# Edits to a nanobody modelled against the cyanophage Pam3 plug protein gp18

## The starting interface

The starting design was a 117-residue nanobody set against a gp18 domain-containing baseplate plug protein of cyanophage Pam3.

Target sequence: MQTIPLQAIPNQRFSVEIAGVDWIFTLKVANQTMFCDIERDGEVLITGIRLVANTPIIPYCYLKQGINLVFLTENDALPWYEEFTKTQSLVYWSNEDGSSANKGGD

Starting nanobody: QVQLQESGGGLVQAGGSLRLSCKASGILLSRMLTTWYRQAPGKERELVALIFSAGEKDTVDSVKGRFTISRDNVQNTVYLEMNNLKPEDTAVYYCNARREGTGRDYWGQGTQVTVSS

Modelled complex:
């Protein structure tokens, strides 16, 4: 399970290479709520999914690569950009073989 | 004084079953993301299964249908039930607990599982 670093800004777009595949995340704010778009290997998987606390983001029907992600928050607080460098984090894991534990064992 | 203690490992024949336990003190696993990892000799530590504080679970494909993660909040213990064990499941199994949010990880010392063919 590995952490994706986030900035404490309302809108951001960034890429992460996971298991040799490029993933692009777009986080955005609309009407005091955060949403996410997800692209994998140049293909749009999800557009405009509302972010929720402590729940895997990707529905099982899109889990073709065996990667899922979660916003980890205290007390089930909704994901909010001001907390991304403080109390909230985005993590991912693979349910395919060979996913390594990150070095964050300390 | 947070401690995670794994137990239940041992030597078992292929096709056998084991139940691993991760008992916590100093933290409540009902408030944590708890993960089982394993490390075979000469390999990197790999994820096996996880359970969120709310009870949602996932397992890696190679053990899906054979391994089950669960939590007992009264005993403050997370279990890994391992059925139909194969020689490739031979590893040291580690429990990890992470506070949901940006909390620190806690690791157990590991328990050896050896599956003979």
């Amino acid at each position: 399970m590995q952490t994706i670093p986030l900035q404490a800004i309302p809108n951001q777009r960034f890429s992460v290479e996971i298991a040799g595949v490029d993933w692009i995340f777009t986080l955005k704010v609309a009407n005091q709520t955060m949403f996410c778009d997800i692209e994998r290997d140049g293909e749009v998987l999800i557009t405009g999914i509302r972010l929720v606390a402590n729940t895997p983001i990707i529905p099982y029907c899109y889990l073709k690569q065996g990667i899922n992600l979660v916003f980890l928050t205290e007390n089930d607080a909704l994901p909010w950009y001001e907390e991304f460098t403080k109390t909230q984090s985005l993590v991912y894991w693979s349910n395919e073989d060979g996913s390594s534990a990150n070095k964050g064992g300390d | 004084q947070v401690q995670l203690q794994e137990s239940g490992g041992g030597l078992v024949q292929a096709g056998g079953s084991l139940r691993l336990s991760c008992k916590a003190s100093g933290i409540l696993l009902s408030r944590m993301l708890t993960t089982w990892y394993r490390q075979a000799p000469g390999k990197e530590r790999e994820l096996v299964a996880l359970i969120f504080s709310a009870g949602e679970k996932d397992t890696v494909d190679s053990v899906k249908g054979r391994f089950t993660i669960s939590r007992d909040n009264v005993q403050n213990t997370v279990y890994l039930e391992m059925n139909n064990l194969k020689p490739e499941d031979t590893a040291v199994y580690y429990c990890n607990a992470r506070r949901e949010g940006t909390g620190r990880d806690y690791w157990g010392q590991g328990t050896q599982v050896t599956v003979s063919s």

Residues are numbered sequentially along each chain, without an antibody numbering scheme. All structures were computed, and calculation rather than experiment decided whether each edit strengthened, weakened or maintained binding.

The nanobody sat against the target's strands and adjoining loops. In CDR2, Leu50 and Phe52 rested on target Trp93, to which Asp58 also hydrogen-bonded. Leu33 of CDR1 and Arg98 and Glu100 of CDR3 gathered around target Leu72, while framework residues ran along the target's C-terminal stretch. Each candidate was made from, and compared with, the baseline, meaning the best design up to that point.

## CDR3 and CDR2 on the target's strands

Changing nanobody glutamate 100 to phenylalanine was predicted to be advantageous. The glutamate had hydrogen-bonded to target Asn54 and touched Leu72, but lay near the like charge of Asp76. The ring packed against Asn54, Leu72 and Thr73, and nanobody Gly101 gained a backbone hydrogen bond with Leu72. Relief of repulsion and better nonpolar packing probably outweighed the lost side-chain bond. Phe100 entered the baseline.

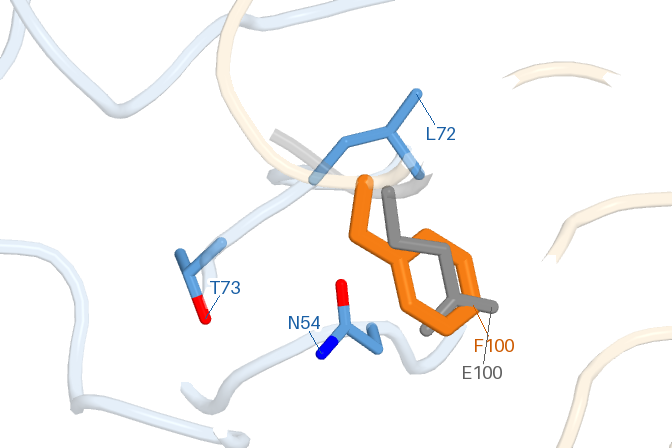
Glutamate 100 to phenylalanine beside target Asn54, Leu72 and Thr73, with the old side chain gray, the new one orange and target residues blue. These views use one predicted model apiece and draw its polar contacts as dashes; only those that persist from model to model count as bonds in the text.

The edit of glycine 101 to arginine was strongly disfavored by the calculation. The glycine had made backbone hydrogen bonds with target Leu72 and Ser89, whereas the candidate had no reliable pose. Such close main-chain contact may leave no room for a side chain.

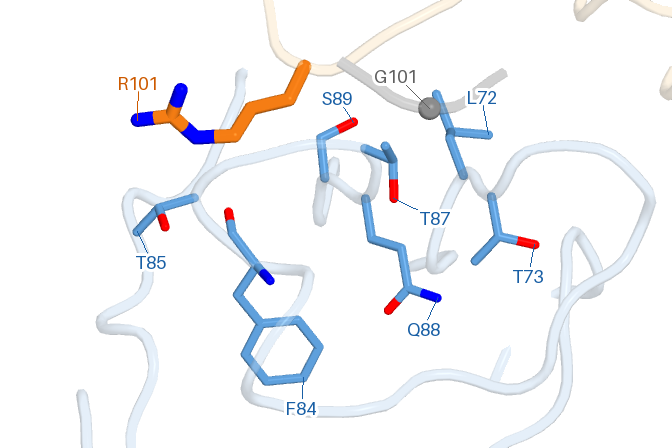
Glycine 101 to arginine, overlaid on the baseline pose near target Leu72, Thr87 and Ser89.

Aspartate 58 to leucine, in CDR2, gave a large predicted loss. The aspartate had hydrogen-bonded to target Trp93, and no placement could be trusted without it. Leucine is similar in size but cannot accept a hydrogen bond, which suggested a need for polarity here.

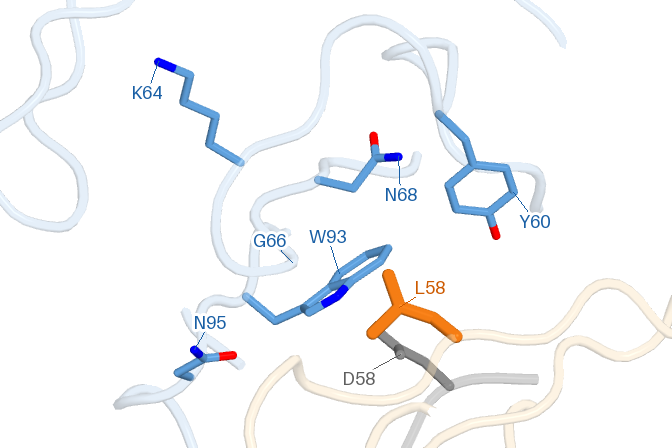
Aspartate 58 to leucine near target Asn68, Trp93 and Asn95.

Arginine 99 to valine was predicted to be tolerated. Either side chain only grazed target Leu72, so this CDR3 position seemed to contribute little. The baseline kept its arginine.

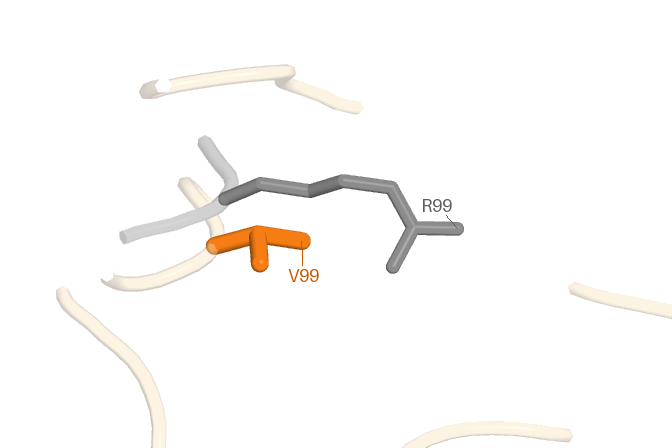
Arginine 99 to valine, with no target residue close enough to be drawn.

For phenylalanine 52 to tyrosine, the prediction was severely damaging. The phenylalanine had lain against target Pro56, Val70 and Trp93, and the candidate could not be docked convincingly. The added hydroxyl may have been too bulky or too polar for this greasy patch.

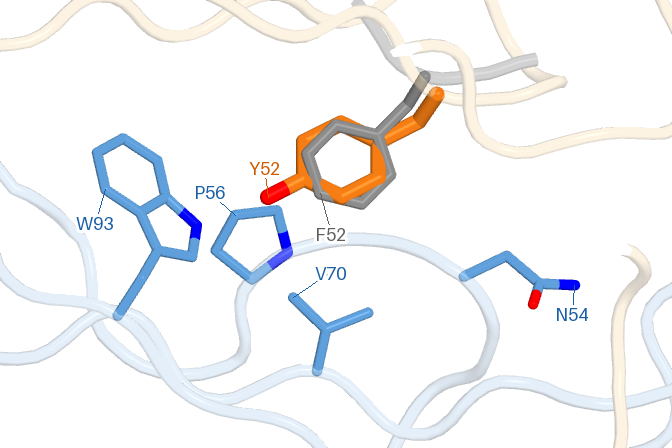
Phenylalanine 52 to tyrosine among target Pro56, Val70 and Trp93.

The calculation favored phenylalanine 52 to isoleucine. The branched side chain kept target Pro56 and Val70, gave up Trp93 and reached Thr55 and Ile67. Nanobody Asp58 gained a hydrogen bond to the Ile67 backbone, although Gly101 lost its bond with Leu72. A compact, wholly nonpolar residue apparently fitted better than either ring, and Ile52 was carried forward.

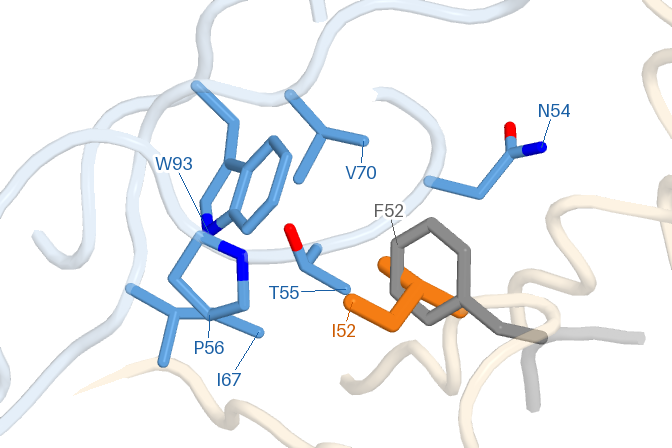
Phenylalanine 52 to isoleucine among target Thr55, Pro56, Ile67 and Val70.

## The CDR3 turn and the surroundings of target Asn54 and Trp93

On the Ile52 baseline, glycine 101 to arginine again brought a large predicted loss. The glycine backbone now bonded with target Thr87 and Ser89, yet arginine still left no credible pose. The restriction thus appeared to hold in both arrangements of the loop.

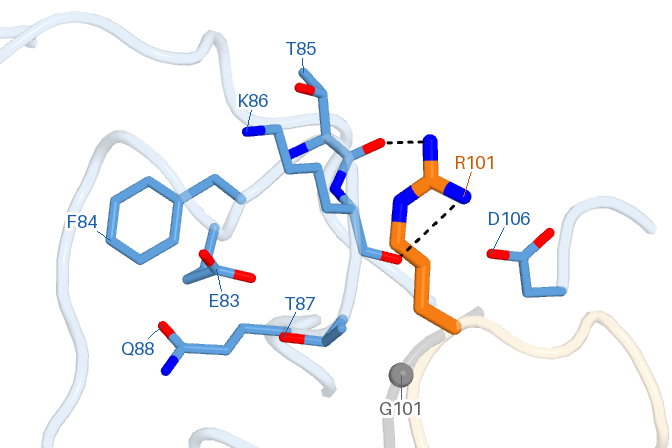
Glycine 101 to arginine near target Lys86, Thr87 and Gln88.

Serine 53 to asparagine was disfavored by the calculation. The serine had scarcely reached target Asn54, and the asparagine packed against it, but nanobody Arg98 lost contact with Leu72. The local gain may have come at the expense of packing elsewhere.

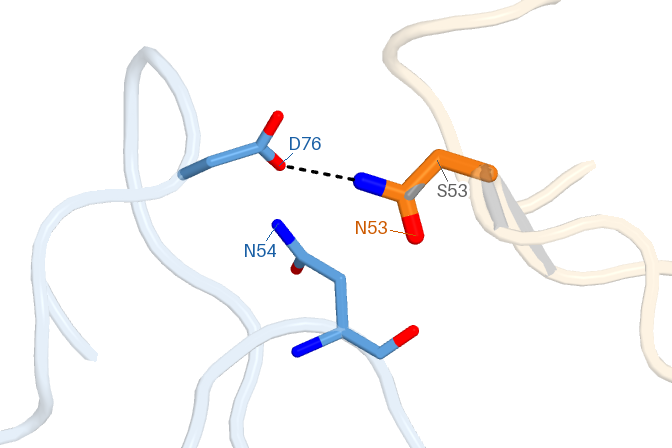
Serine 53 to asparagine near target Asn54 and Asp76.

Returning phenylalanine 100 to glutamate was predicted to be highly damaging. The ring had covered target Leu72, Thr73 and Glu74, and its removal left the pose uncertain. An acid is plausibly unwelcome beside Glu74 and Asp76, although the starting design had accommodated one.

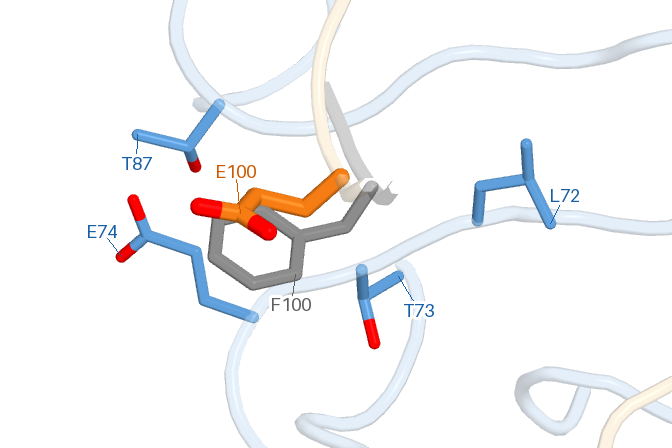
Phenylalanine 100 to glutamate beside target Leu72, Thr73 and Glu74.

Serine 53 to arginine produced a predicted loss. Unlike the serine, the arginine packed on target Asn54 and formed a salt bridge with Asp76, while nanobody Ile52 lost touch with Thr55. A salt bridge at the edge of an interface often gains little over hydration, which may be why it did not compensate.

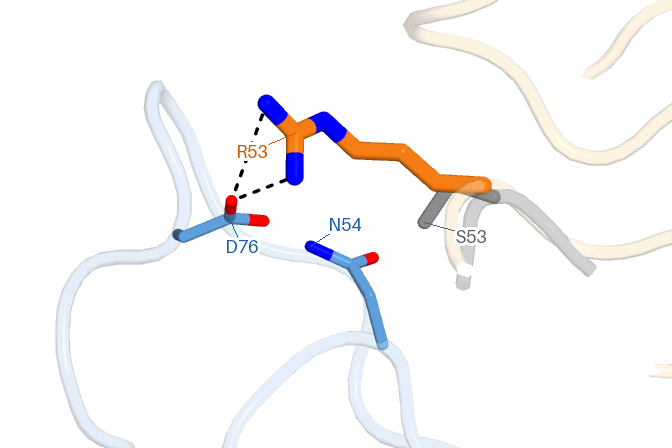
Serine 53 to arginine near target Asn54 and Asp76.

With glycine 101 to tryptophan, the calculation indicated a heavy loss. No dependable pose replaced the one in which the glycine bonded to target Thr87 and Ser89. Since neutral and charged side chains had both been disfavored, size or backbone geometry seemed a likelier cause than charge.

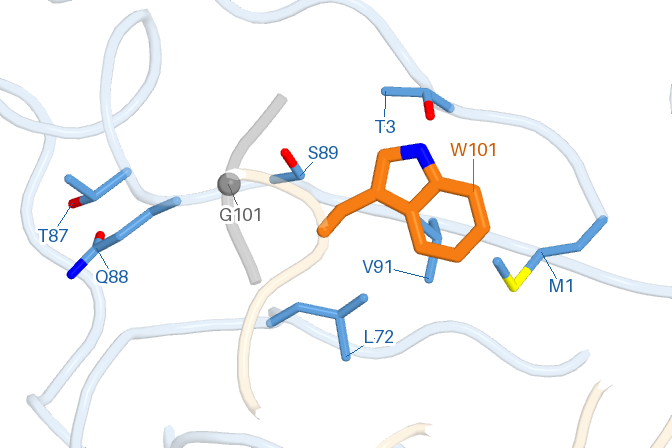
Glycine 101 to tryptophan near target Leu72, Thr87, Ser89 and Val91.

Leucine 50 to glutamine was likewise predicted to be very damaging. The leucine had rested on target Trp93, and the candidate lacked a convincing binding mode. A polar amide is probably a poor cover for the indole ring.

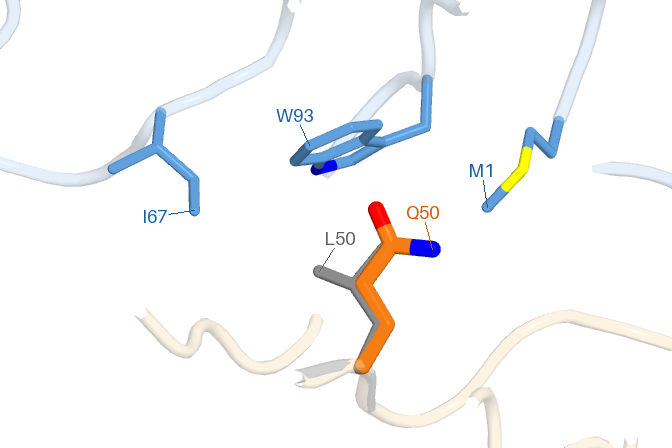
Leucine 50 to glutamine, overlaid on the baseline pose near target Met1, Ile67 and Trp93.

## The loop at target Pro56 and the target's termini

A candidate combining threonine 34 to isoleucine, serine 53 to asparagine and glutamate 56 to phenylalanine gave a predicted gain. Nanobody position 34 made no consistent target contact before or after. Asn53 packed on target Asn54 and hydrogen-bonded to its backbone, and Phe56 covered Thr55 as well as the Pro56 that the glutamate had touched. Nanobody Tyr37 also gained a bond to the Met1 backbone, while Ile52 exchanged Thr55 and Ile67 for Asn54.

Aromatic rings pack well on proline, but no single edit could be credited, and Asn53 alone had been disfavored. All three passed into the baseline.

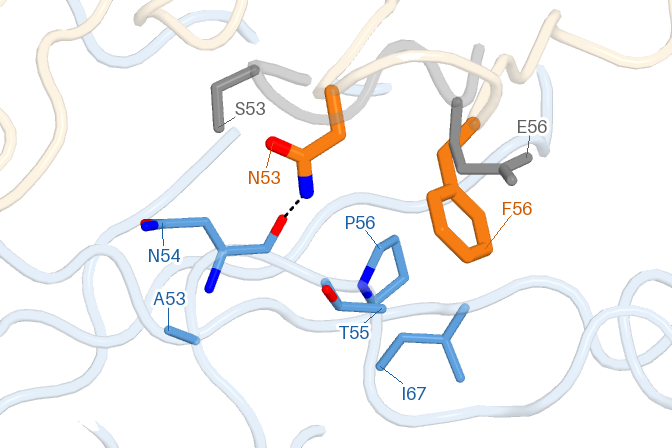
Glutamate 56 to phenylalanine and serine 53 to asparagine beside target Asn54, Thr55 and Pro56.

Aspartate 105 to histidine, in CDR3, was predicted to be advantageous. The aspartate had no stable contact, and the histidine only brushed target Asp106. The target's tail shifted, however: nanobody Tyr37 and Arg45 exchanged Ala101 for Gly104, and Glu44 exchanged Ser100 for Lys103. Removing a negative charge may have let the acidic terminus settle closer, though the histidine's own contact explained little. His105 was retained.

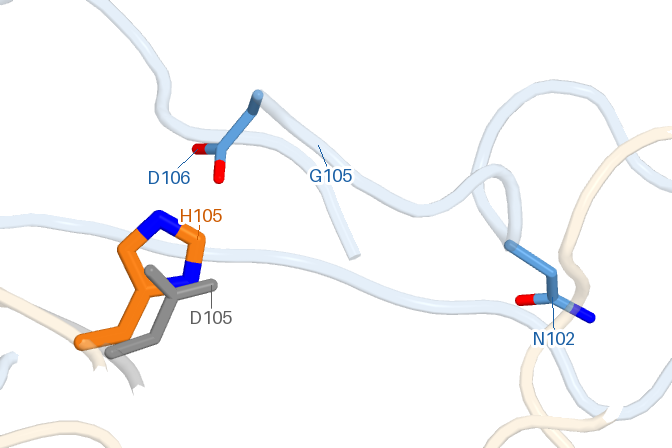
Aspartate 105 to histidine near target Asn102, Gly105 and Asp106.

Together, arginine 98 to glutamate, phenylalanine 100 to isoleucine and glycine 101 to arginine were strongly disfavored, and yielded no trustworthy pose. In the baseline, Arg98 had packed on target Met1, Leu72 and Val91 and formed a salt bridge with Asp106. Phe100 had covered Asn54 and Leu72, and Gly101 had bonded with Leu72 and Ser89. Charge reversal beside Asp106 could have contributed, but Arg101 alone had sufficed for such a loss on earlier baselines.

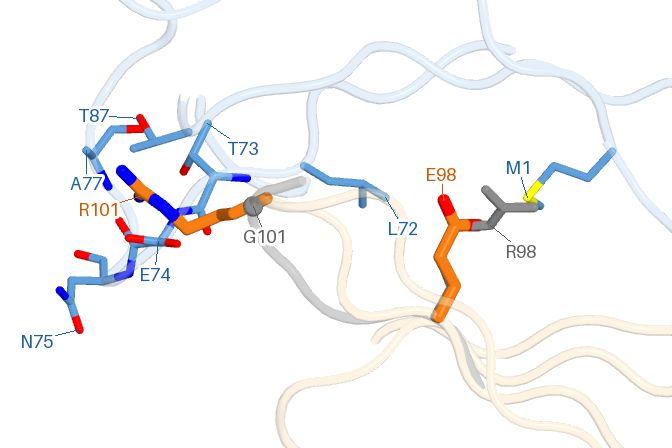
Glycine 101 to arginine and arginine 98 to glutamate, overlaid on the baseline pose near target Met1, Leu72 and Thr87.

A large predicted loss followed arginine 98 to valine. Of the arginine's partners, valine kept only target Leu72. The pose shifted, and nanobody Tyr37, Glu44 and Arg45 lost their contacts with Lys103 and Gly104. The arginine probably served a double purpose, packing with its long stem while its charge held the target's terminus.

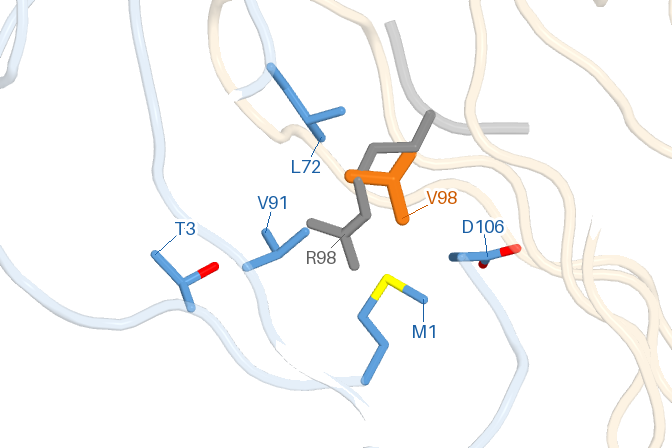
Arginine 98 to valine among target Met1, Leu72, Val91 and Asp106.

Aspartate 58 to tyrosine was predicted to be severely damaging. The aspartate had hydrogen-bonded to target Trp93 and Asn95. Tyrosine kept a bond to Asn95 and packed on Gly66 and Trp93, but no longer bonded to the tryptophan, and framework contacts with target Asn102 and Gly104 were lost. Taken with the leucine result, this suggested that packing could not replace the small carboxylate.

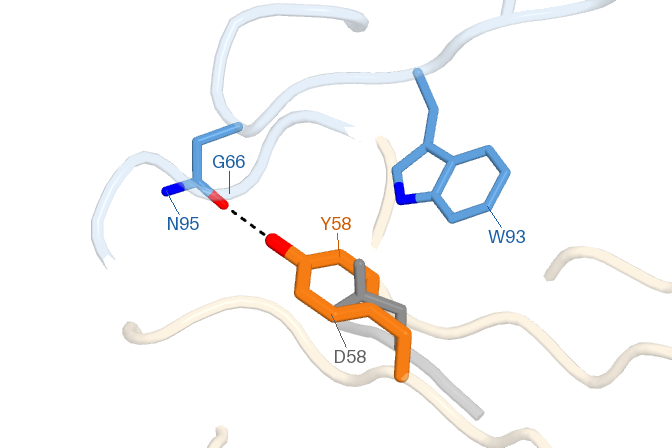
Aspartate 58 to tyrosine beside target Gly66, Trp93 and Asn95.

## The interface as a whole

The best design differed from the start by Ile34, Ile52, Asn53, Phe56, Phe100 and His105. The calculation favored it over the starting nanobody by a wide margin and modelled its interface with confidence.

Final nanobody: QVQLQESGGGLVQAGGSLRLSCKASGILLSRMLITWYRQAPGKERELVALIINAGFKDTVDSVKGRFTISRDNVQNTVYLEMNNLKPEDTAVYYCNARRFGTGRHYWGQGTQVTVSS

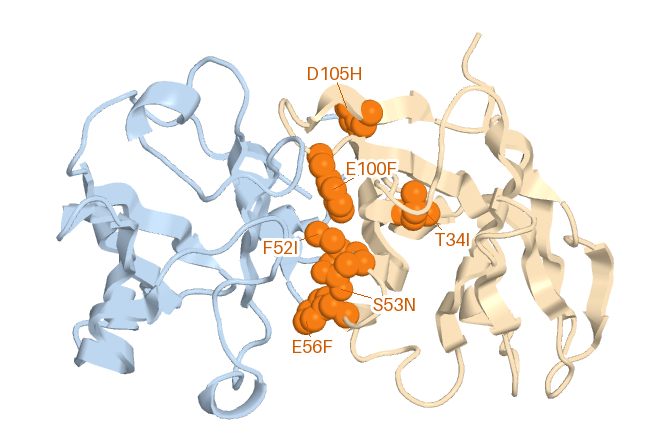
The final complex, with the target pale blue, the nanobody pale orange and side chains that differ from the start as orange spheres.

The predictions favor nonpolar cover for the target's Pro56, Val70, Leu72 and Trp93. On the nanobody, this means leucine at 50, a compact hydrophobic residue such as isoleucine at 52 and phenylalanine at 100. Phe56 fits the same pattern, though it was never tested alone. They also favor Asp58 as a hydrogen-bond partner for target Trp93 and Asn95, Gly101 for close backbone pairing with Leu72 and Ser89, and Arg98 to span Met1, Leu72 and Val91 and pair with Asp106. Histidine is preferred to aspartate at 105, near the tail that the framework holds, while position 99 appears permissive.

The calculations argue against polar groups at nanobody positions 50 and 52, an acid at 100, bulk at 101, and nonpolar or aromatic replacements for Asp58 or a short one for Arg98. Enlarging position 53 on its own is also disfavored, even when it adds a salt bridge.